# Nanobody design against the toxin RelE

A phenylalanine near the C terminus of the addiction module toxin RelE marks this binding site, where a helix meets strands bearing valine and isoleucine.

Target sequence: MKIVRTKRYLKDLKRIGATNAEADAIDRMIAANPEAGDVIEGLKGMRKMRFGLRNRGKSGGGRAIYFLMVTDEIAVMIFAYTKNEQKDLTQAQRKAALKLLEEFDL

Starting nanobody: QVKLEESGGGSVQTGGSLRLTCAASGRISDLLATGWFRQAPGKEREFVSGIDWDGNPTGYADSVKGRFTISRDNAKNTVDLQMNSLKPEDTAIYYCAAFFLYTSDPREPVPLYWGQGTQVTVSS

Computed backbone of the complex, before any changes:
């Protein structure tokens, strides 16, 4: 299983304050079981997983991670946000997701 | 469907030049870099050079630095590899590929689409 981090995903990780160790742990958990991610209505081929980031010490430390399975062996990390900043994808993020699904024929 | 088609291969003498072109049909995501891999007889396929969507080279194999130049023309939807000062060691099948960057481990290209390859032969 190959994990690809997009430039957008890297910016999201920096914005939410994820450490390198936390980012690596997210990658490993997705690589171990990508099927555990929730399939999103209207965005088939994109999956969502929730993660608690350790050592945050604040309520609302949960994270939503969105990734795309472009093949059985390649997961592409697209979005990350905290549950405090967003409860669901924005309309702009949904449009970006639909464009990616079209580009990868998913 | 994305298809990659190579052209410009052929035979030249040591010290000669060739220009390879990769033409893409279909939409390639701007998440992908495009570039060249090669496979010499009896060897594994190796990365040669790549260029991102913005036209910035992503790298060159040490064996080709200073001799090969990659460029992109987004209007023509092509990526070119200018190969100068060719050596017999450059003899290989050259493959165009579209590939992901920024892998977490290992940090290496992850090819998604491949061309069929074009032969480059450099004689002594």
């Amino acid at each position: 299983m190959k994990i690809v981090r997009t430039k957008r995903y890297l910016k999201d990780l920096k914005r939410i304050g994820a450490t390198n160790a936390e980012a690596d742990a997210i990658d490993r958990m997705i690589a171990a079981n990508p099927e555990a991610g929730d399939v999103i209505e209207g965005l088939k081929g994109m999956r969502k997983m929730r993660f608690g980031l350790r050592n945050r010490g604040k309520s609302g430390g949960g994270r939503a991670i969105y990734f795309l399975m472009v093949t059985d062996e390649i997961a592409v990390m697209i979005f990350a946000y905290t549950k405090n900043e967003q409860k669901d994808l924005t309309q702009a993020q949904r449009k970006a997701a639909l464009k990616l699904l079209e580009e990868f024929d998913l | 469907q994305v298809k990659l088609e190579e052209s410009g291969g052929g035979s030249v003498q040591t010290g000669g030049s060739l220009r390879l072109t990769c033409a893409a049909s279909g939409r390639i995501s701007d998440l992908l870099a495009t570039g060249w891999f090669r496979q010499a007889p009896g060897k594994e396929r190796e990365f040669v050079s790549g260029i991102d969507w913005d036209g910035n080279p992503t790298g060159y194999a040490d064996s080709v630095k200073g001799r090969f130049t990659i460029s992109r023309d987004n209007a023509k939807n092509t990526v070119d590899l200018q190969m100068n000062s060719l050596k017999p060691e450059d003899t290989a099948i050259y493959y165009c590929a579209a590939f992901f960057l920024y892998t977490s481990d290992p940090r290496e290209p992850v090819p998604l689409y491949w061309g069929q390859g074009t032969q480059v032969t450099v004689s002594s």

That phenylalanine is target F104. Target residues are always labelled as such; all others are the binder's, numbered sequentially rather than by an antibody scheme. Every structure and binding outcome here is computed, not measured. Each round builds on the best design so far, and its changes are dropped unless stated otherwise.

1. L31Y/L101I/P106L. In CDR1, L31 rests on target T6, L100 and F104; in CDR3, L101 grazes target V4 and R5, and P106 has no stable contact. The set is predicted to impair binding severely. Y31 loses target F104, and binder D105 comes near target D24, suggesting poor fit and charge repulsion.

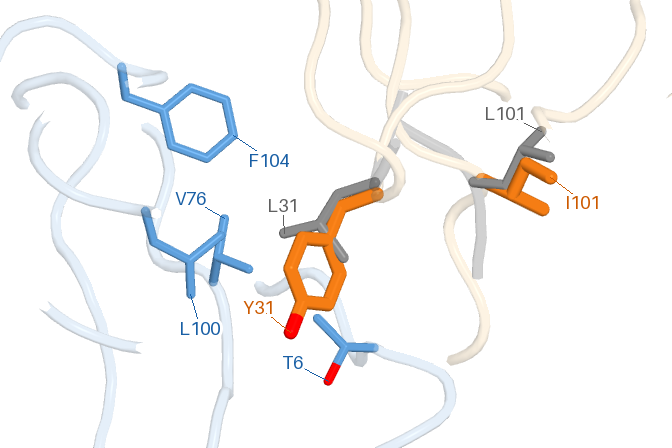
L31Y/L101I, with old side chains gray, new ones orange, and target T6, V76, L100 and F104 blue. Dashes in these pictures mark polar contacts in a single prediction; the text follows the consensus of the predictions, so the two can differ.

2. D30R/L31V/F100M. Besides shortening L31, this replaces D30, which brushes target K99, and CDR3's F100, seated against target V4, V70, I74, V76 and F104. A large impairment of binding is predicted. No reliable pose emerges; methionine may fill this hydrophobic patch less well than a ring.

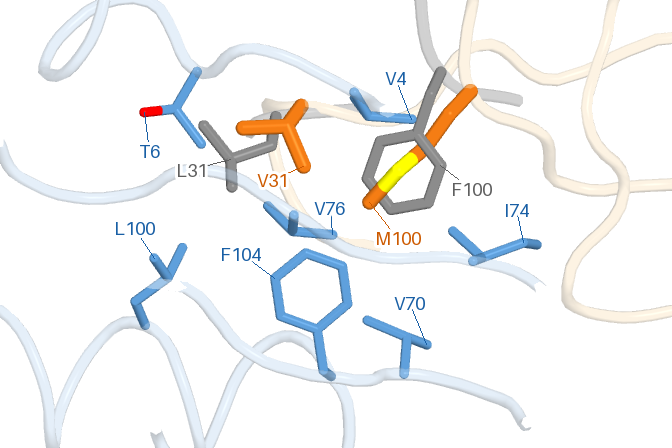
F100M/L31V with target V4, T6, I74, V76 and F104.

3. S29Y/F100Y/S104V. CDR1's S29 hydrogen-bonds to target E103 and touches target F104, F100 occupies the hydrophobic patch, and CDR3's S104 has no partner. The changes are predicted to impair binding greatly. Placement is uncertain; burying the hydroxyl of Y100 could be costly.

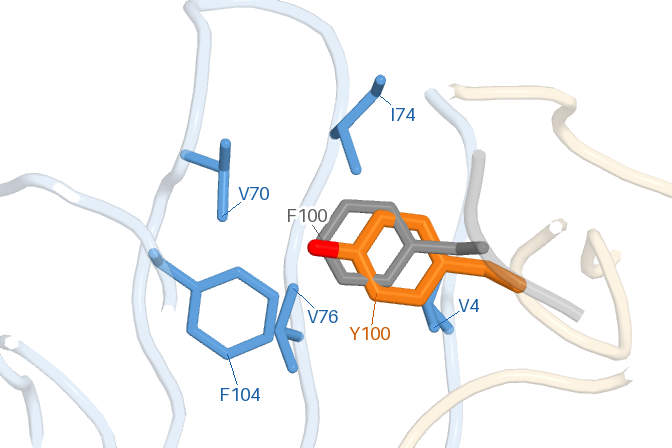
F100Y among target V4, V70, I74, V76 and F104.

4. A33G/S104A/E108R. Of these, only CDR3's E108 engages the target, through a salt bridge to target K2. Predicted binding is sharply impaired, with no dependable pose. Arginine might repel that lysine, while glycine could loosen CDR1.

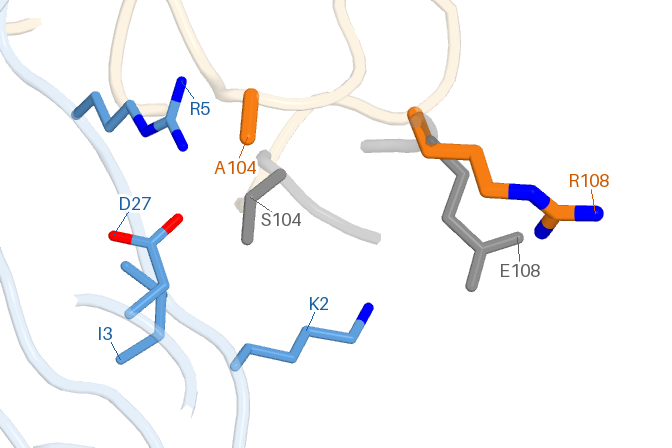
S104A/E108R with target K2, I3, R5 and D27.

5. L32Y/L101F/V110D. L32 skims target F104, L101 makes only glancing contact, and CDR3's V110 lies against target K2 and I74. This round is predicted to impair binding heavily. The complex is unresolved, but a charge beside target I74 is plausibly unfavorable.

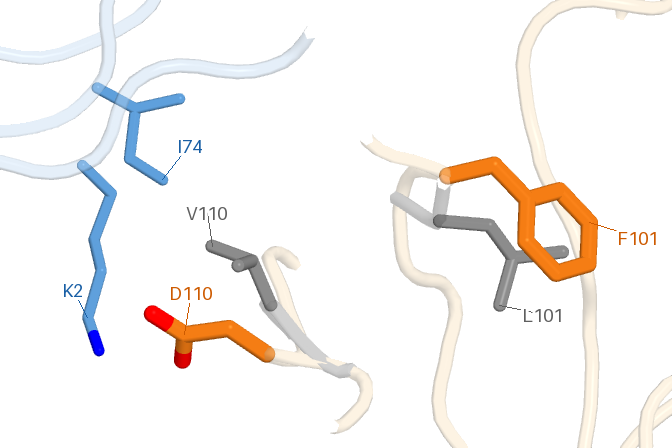
V110D/L101F laid onto the earlier pose, with target K2 and I74.

6. L31Y/D54E/L101V. L31 again starts on target T6, L100 and F104, with L101 at the margin and CDR2's D54 unengaged. The trio is predicted to impair binding. Y31 keeps only target T6 and L100, E54 grazes target K7, and V101 makes no lasting contact. Tyrosine may be too bulky here, though it is never tested alone.

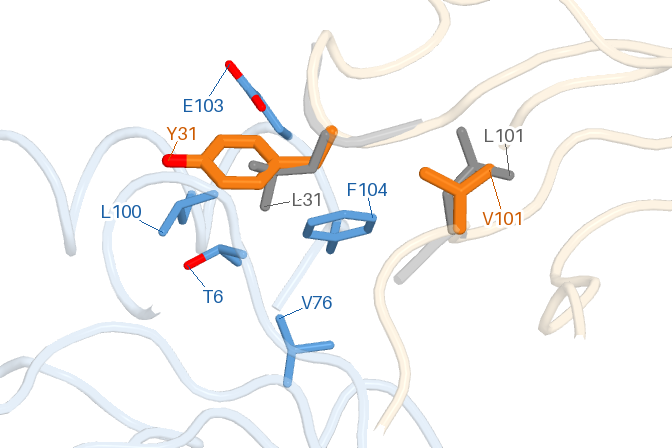
L31Y/L101V with target T6, L100, E103 and F104.

7. S29Y/F100M/S104H. This replaces the serine bonded to target E103, the ring in the hydrophobic patch and the free S104. Binding is predicted to be strongly impaired. Without a trustworthy pose, crowding at position 29 and loss of the ring are both possible causes.

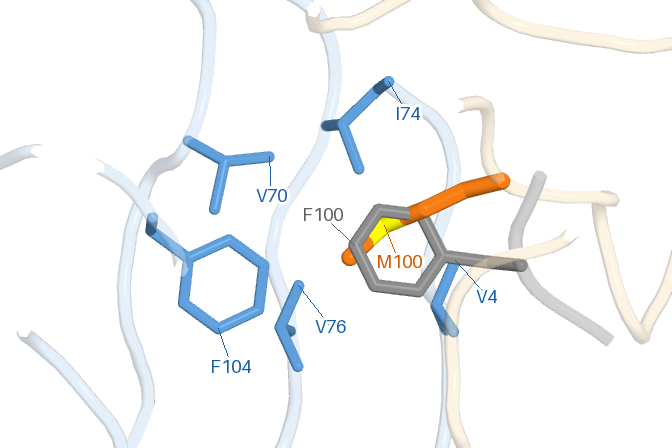
F100M among target V4, V70, I74, V76 and F104.

8. R27P/T103S/S104D. CDR1's R27 leans on target E103, T103 brushes target I3 and V4, and S104 is free. The prediction is a major impairment of binding, with no settled pose. Proline may distort CDR1, and D104 could be repelled by target D27.

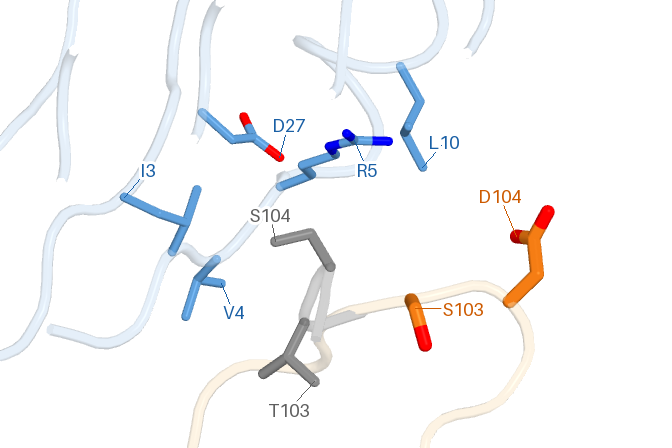
T103S/S104D laid onto the earlier pose, with target I3, V4, R5 and D27.

9. L31D/S104R/E108Q. L31 contacts target T6, L100 and F104, S104 is free, and E108 pairs with target K2. The combination is predicted to improve binding and becomes the best design so far. D31 keeps target T6 and hydrogen-bonds to the backbone of target K7. R104 forms salt bridges with target D24 and D27, despite nearby target R5, and Y102 gains packing on target R5 and T6. These gains apparently outweigh the losses, including the salt bridge to target K2 and F100's contact with target I74.

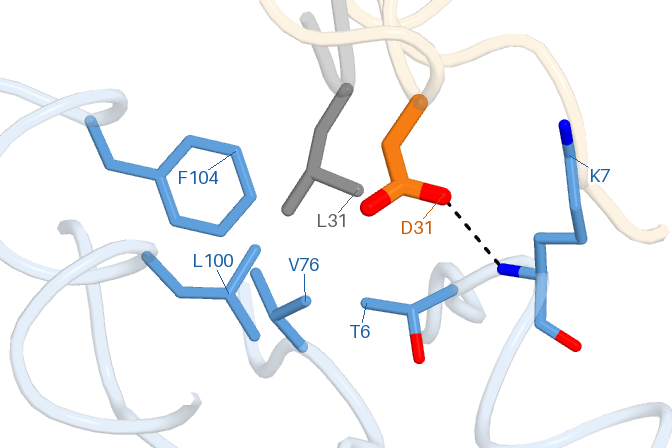
L31D with target T6, K7, L100 and F104.

10. Y102D/V110L/L112F. In CDR3, Y102 shares a backbone hydrogen bond with target R5 and covers target R5, T6, K7 and L10. V110 meets target K2, V4 and I74, and L112 meets target V70 and F104. The changes are predicted to impair binding. The pose shifts: D102 pairs with target K2, L110 loses target V4, and F112 moves to target M69 and L106. The new salt bridge probably cannot replace the lost packing.

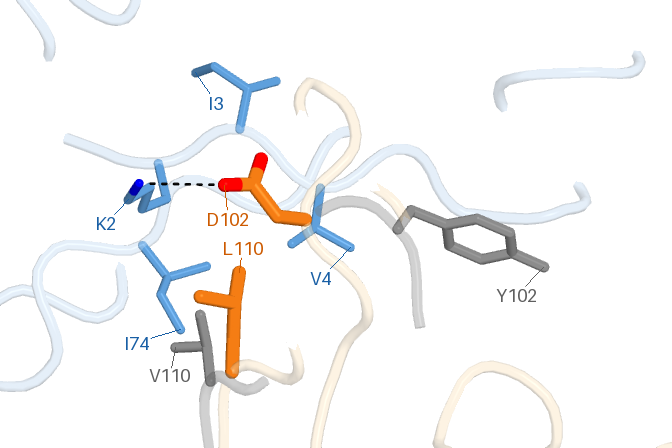
Y102D/V110L with target K2, V4 and I74, the old binder laid onto the new pose.

11. I28T/L32Y/L112T. I28 has no steady partner, while L32 and L112 both press on target F104. This is predicted to impair binding severely, and no credible pose results. Threonine may be too small and polar to cover target V70 and F104.

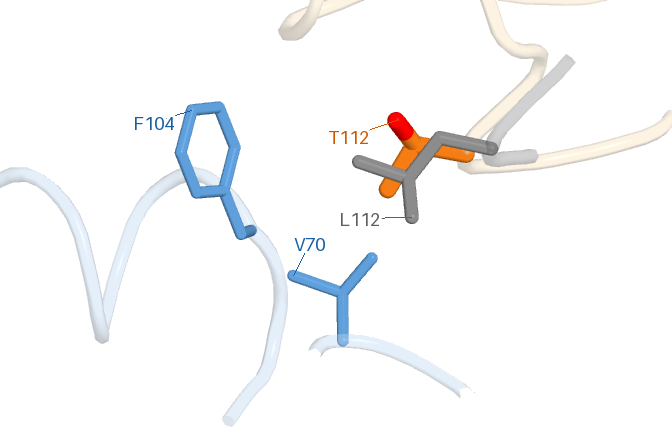
L112T laid onto the earlier pose, with target V70 and F104.

12. F100N/T103M/Y113H. F100 now sits on target V4, V76 and F104, T103 grazes target V4, and CDR3's Y113 hydrogen-bonds to the backbone of target E103. Predicted binding is greatly impaired. The geometry is uncertain, but polar asparagine seems ill suited to the patch.

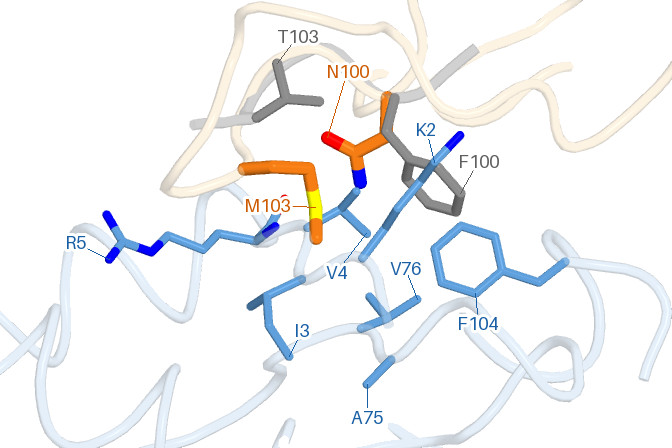
F100N/T103M laid onto the earlier pose, with target V4, V76 and F104.

13. L32Y/F100T/Y113H. L32 and F100 share target F104, and Y113 holds the adjacent backbone. Again a large impairment is predicted, without a reliable pose. Threonine likely leaves much of the ring's space empty.

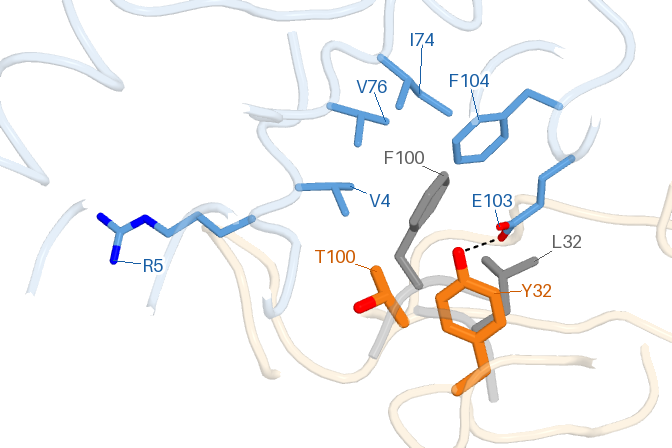
F100T/L32Y with target V4, V76, E103 and F104.

14. D31G/F100I/Y113H. D31 and Y113 bond to the backbone of target K7 and E103 respectively, while F100 fills the patch. The set is predicted to impair binding sharply. Contacts cannot be assigned, though both hydrogen bonds are at risk and branched isoleucine may fit poorly.

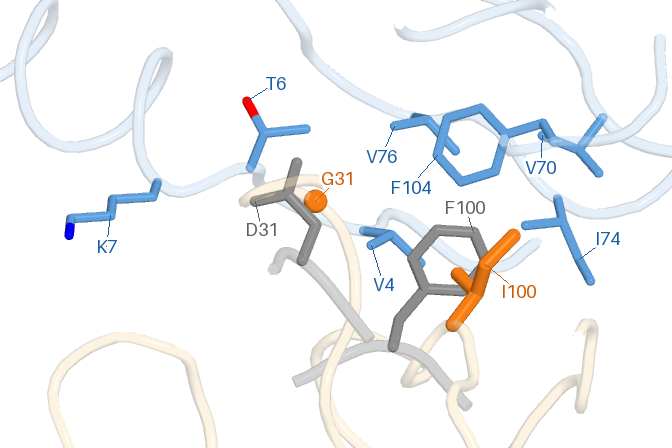
F100I/D31G with target V4, T6, K7, V76 and F104.

15. S29R/D30R/Y102R. S29 bonds to target E103, D30 skims target K7, and Y102 lies along target R5 to K7. Binding is predicted to be heavily impaired, leaving placement undetermined. Added positive charge near target R5 and K7 is a plausible cause.

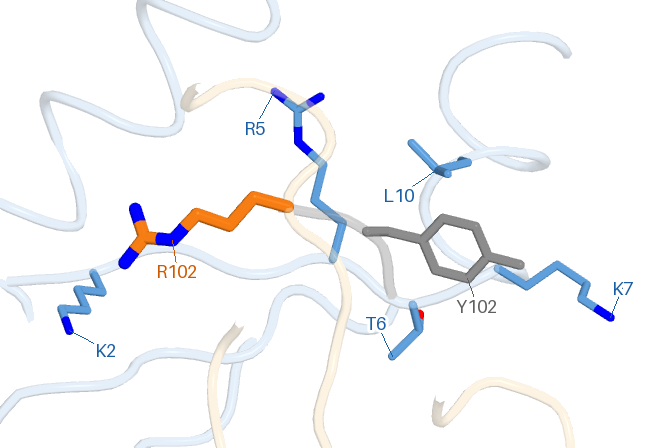
Y102R laid onto the earlier pose, with target R5, T6, K7 and L10.

16. L32P/F100L/Y113F. L32 and F100 touch target F104, and Y113 bonds to the backbone of target E103. The round is predicted to impair binding strongly. No clear pose separates the possible causes: a kinked CDR1, a smaller side chain in the patch and a missing hydroxyl.

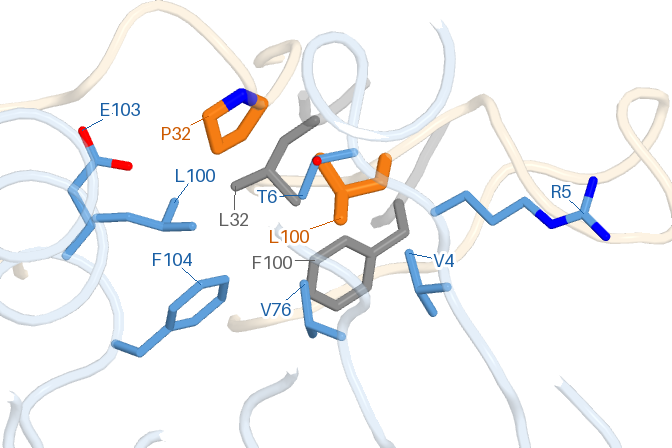
F100L/L32P with target V4, V76, E103 and F104.

17. S29Q/L32M/P111V. S29 hydrogen-bonds to target E103, L32 rests on target F104, and CDR3's P111 brushes target I74. These changes are predicted to improve binding and are kept. Q29 trades the hydrogen bond for packing across target L100, E103 and F104, while M32 and V111 touch only lightly. F100 regains target I74 and Q1 gains a backbone hydrogen bond to target D105, although R104 loses target D27 and L112 loses target V70. Broader coverage of the helix may explain the gain.

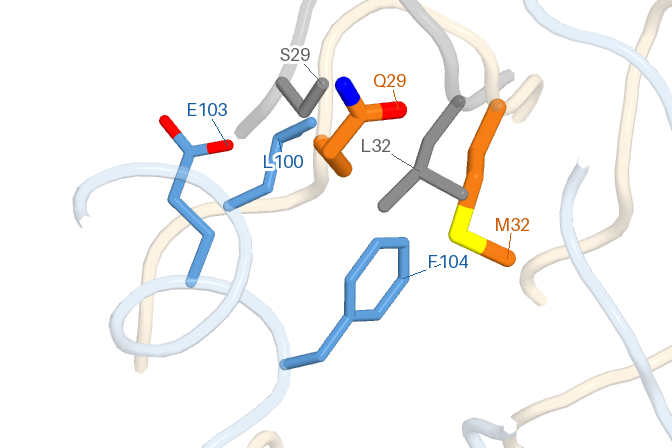
S29Q/L32M with target L100, E103 and F104.

The best design overall carries S29Q/L31D/L32M/S104R/E108Q/P111V and is predicted to bind far better than the start.

Final sequence: QVKLEESGGGSVQTGGSLRLTCAASGRIQDDMATGWFRQAPGKEREFVSGIDWDGNPTGYADSVKGRFTISRDNAKNTVDLQMNSLKPEDTAIYYCAAFFLYTRDPRQPVVLYWGQGTQVTVSS

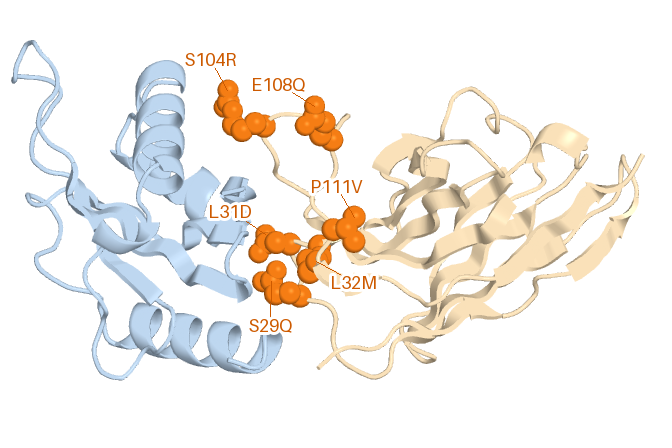
The final complex, with the target pale blue, the binder pale orange and side chains that differ from the start as orange spheres.

## What this target wants

Changes always come in groups, so preferences at single positions are inferences. The predictions favor a hydrophobic CDR3 core: F100 against target V4, I74, V76 and F104, with V110 on the strands and L112 on target F104. They also favor Y102, pairing its backbone with target R5 and packing through to target L10.

In CDR1, they favor polar side chains that fit the surface: aspartate at 31 for the backbone of target K7, glutamine at 29 along the helix, and R27 in a salt bridge with target E103. Arginine at 104 accompanies one predicted gain but is not among the main final contacts, and the salt bridge from position 108 appears dispensable.

The predictions argue against replacing F100, since every design that does so fares far worse, even with another hydrophobic residue. They also disfavor designs that replace Y102 or Y113, put tyrosine at 29, 31 or 32, make 110 or 112 polar, or add arginine near target K2 or K7.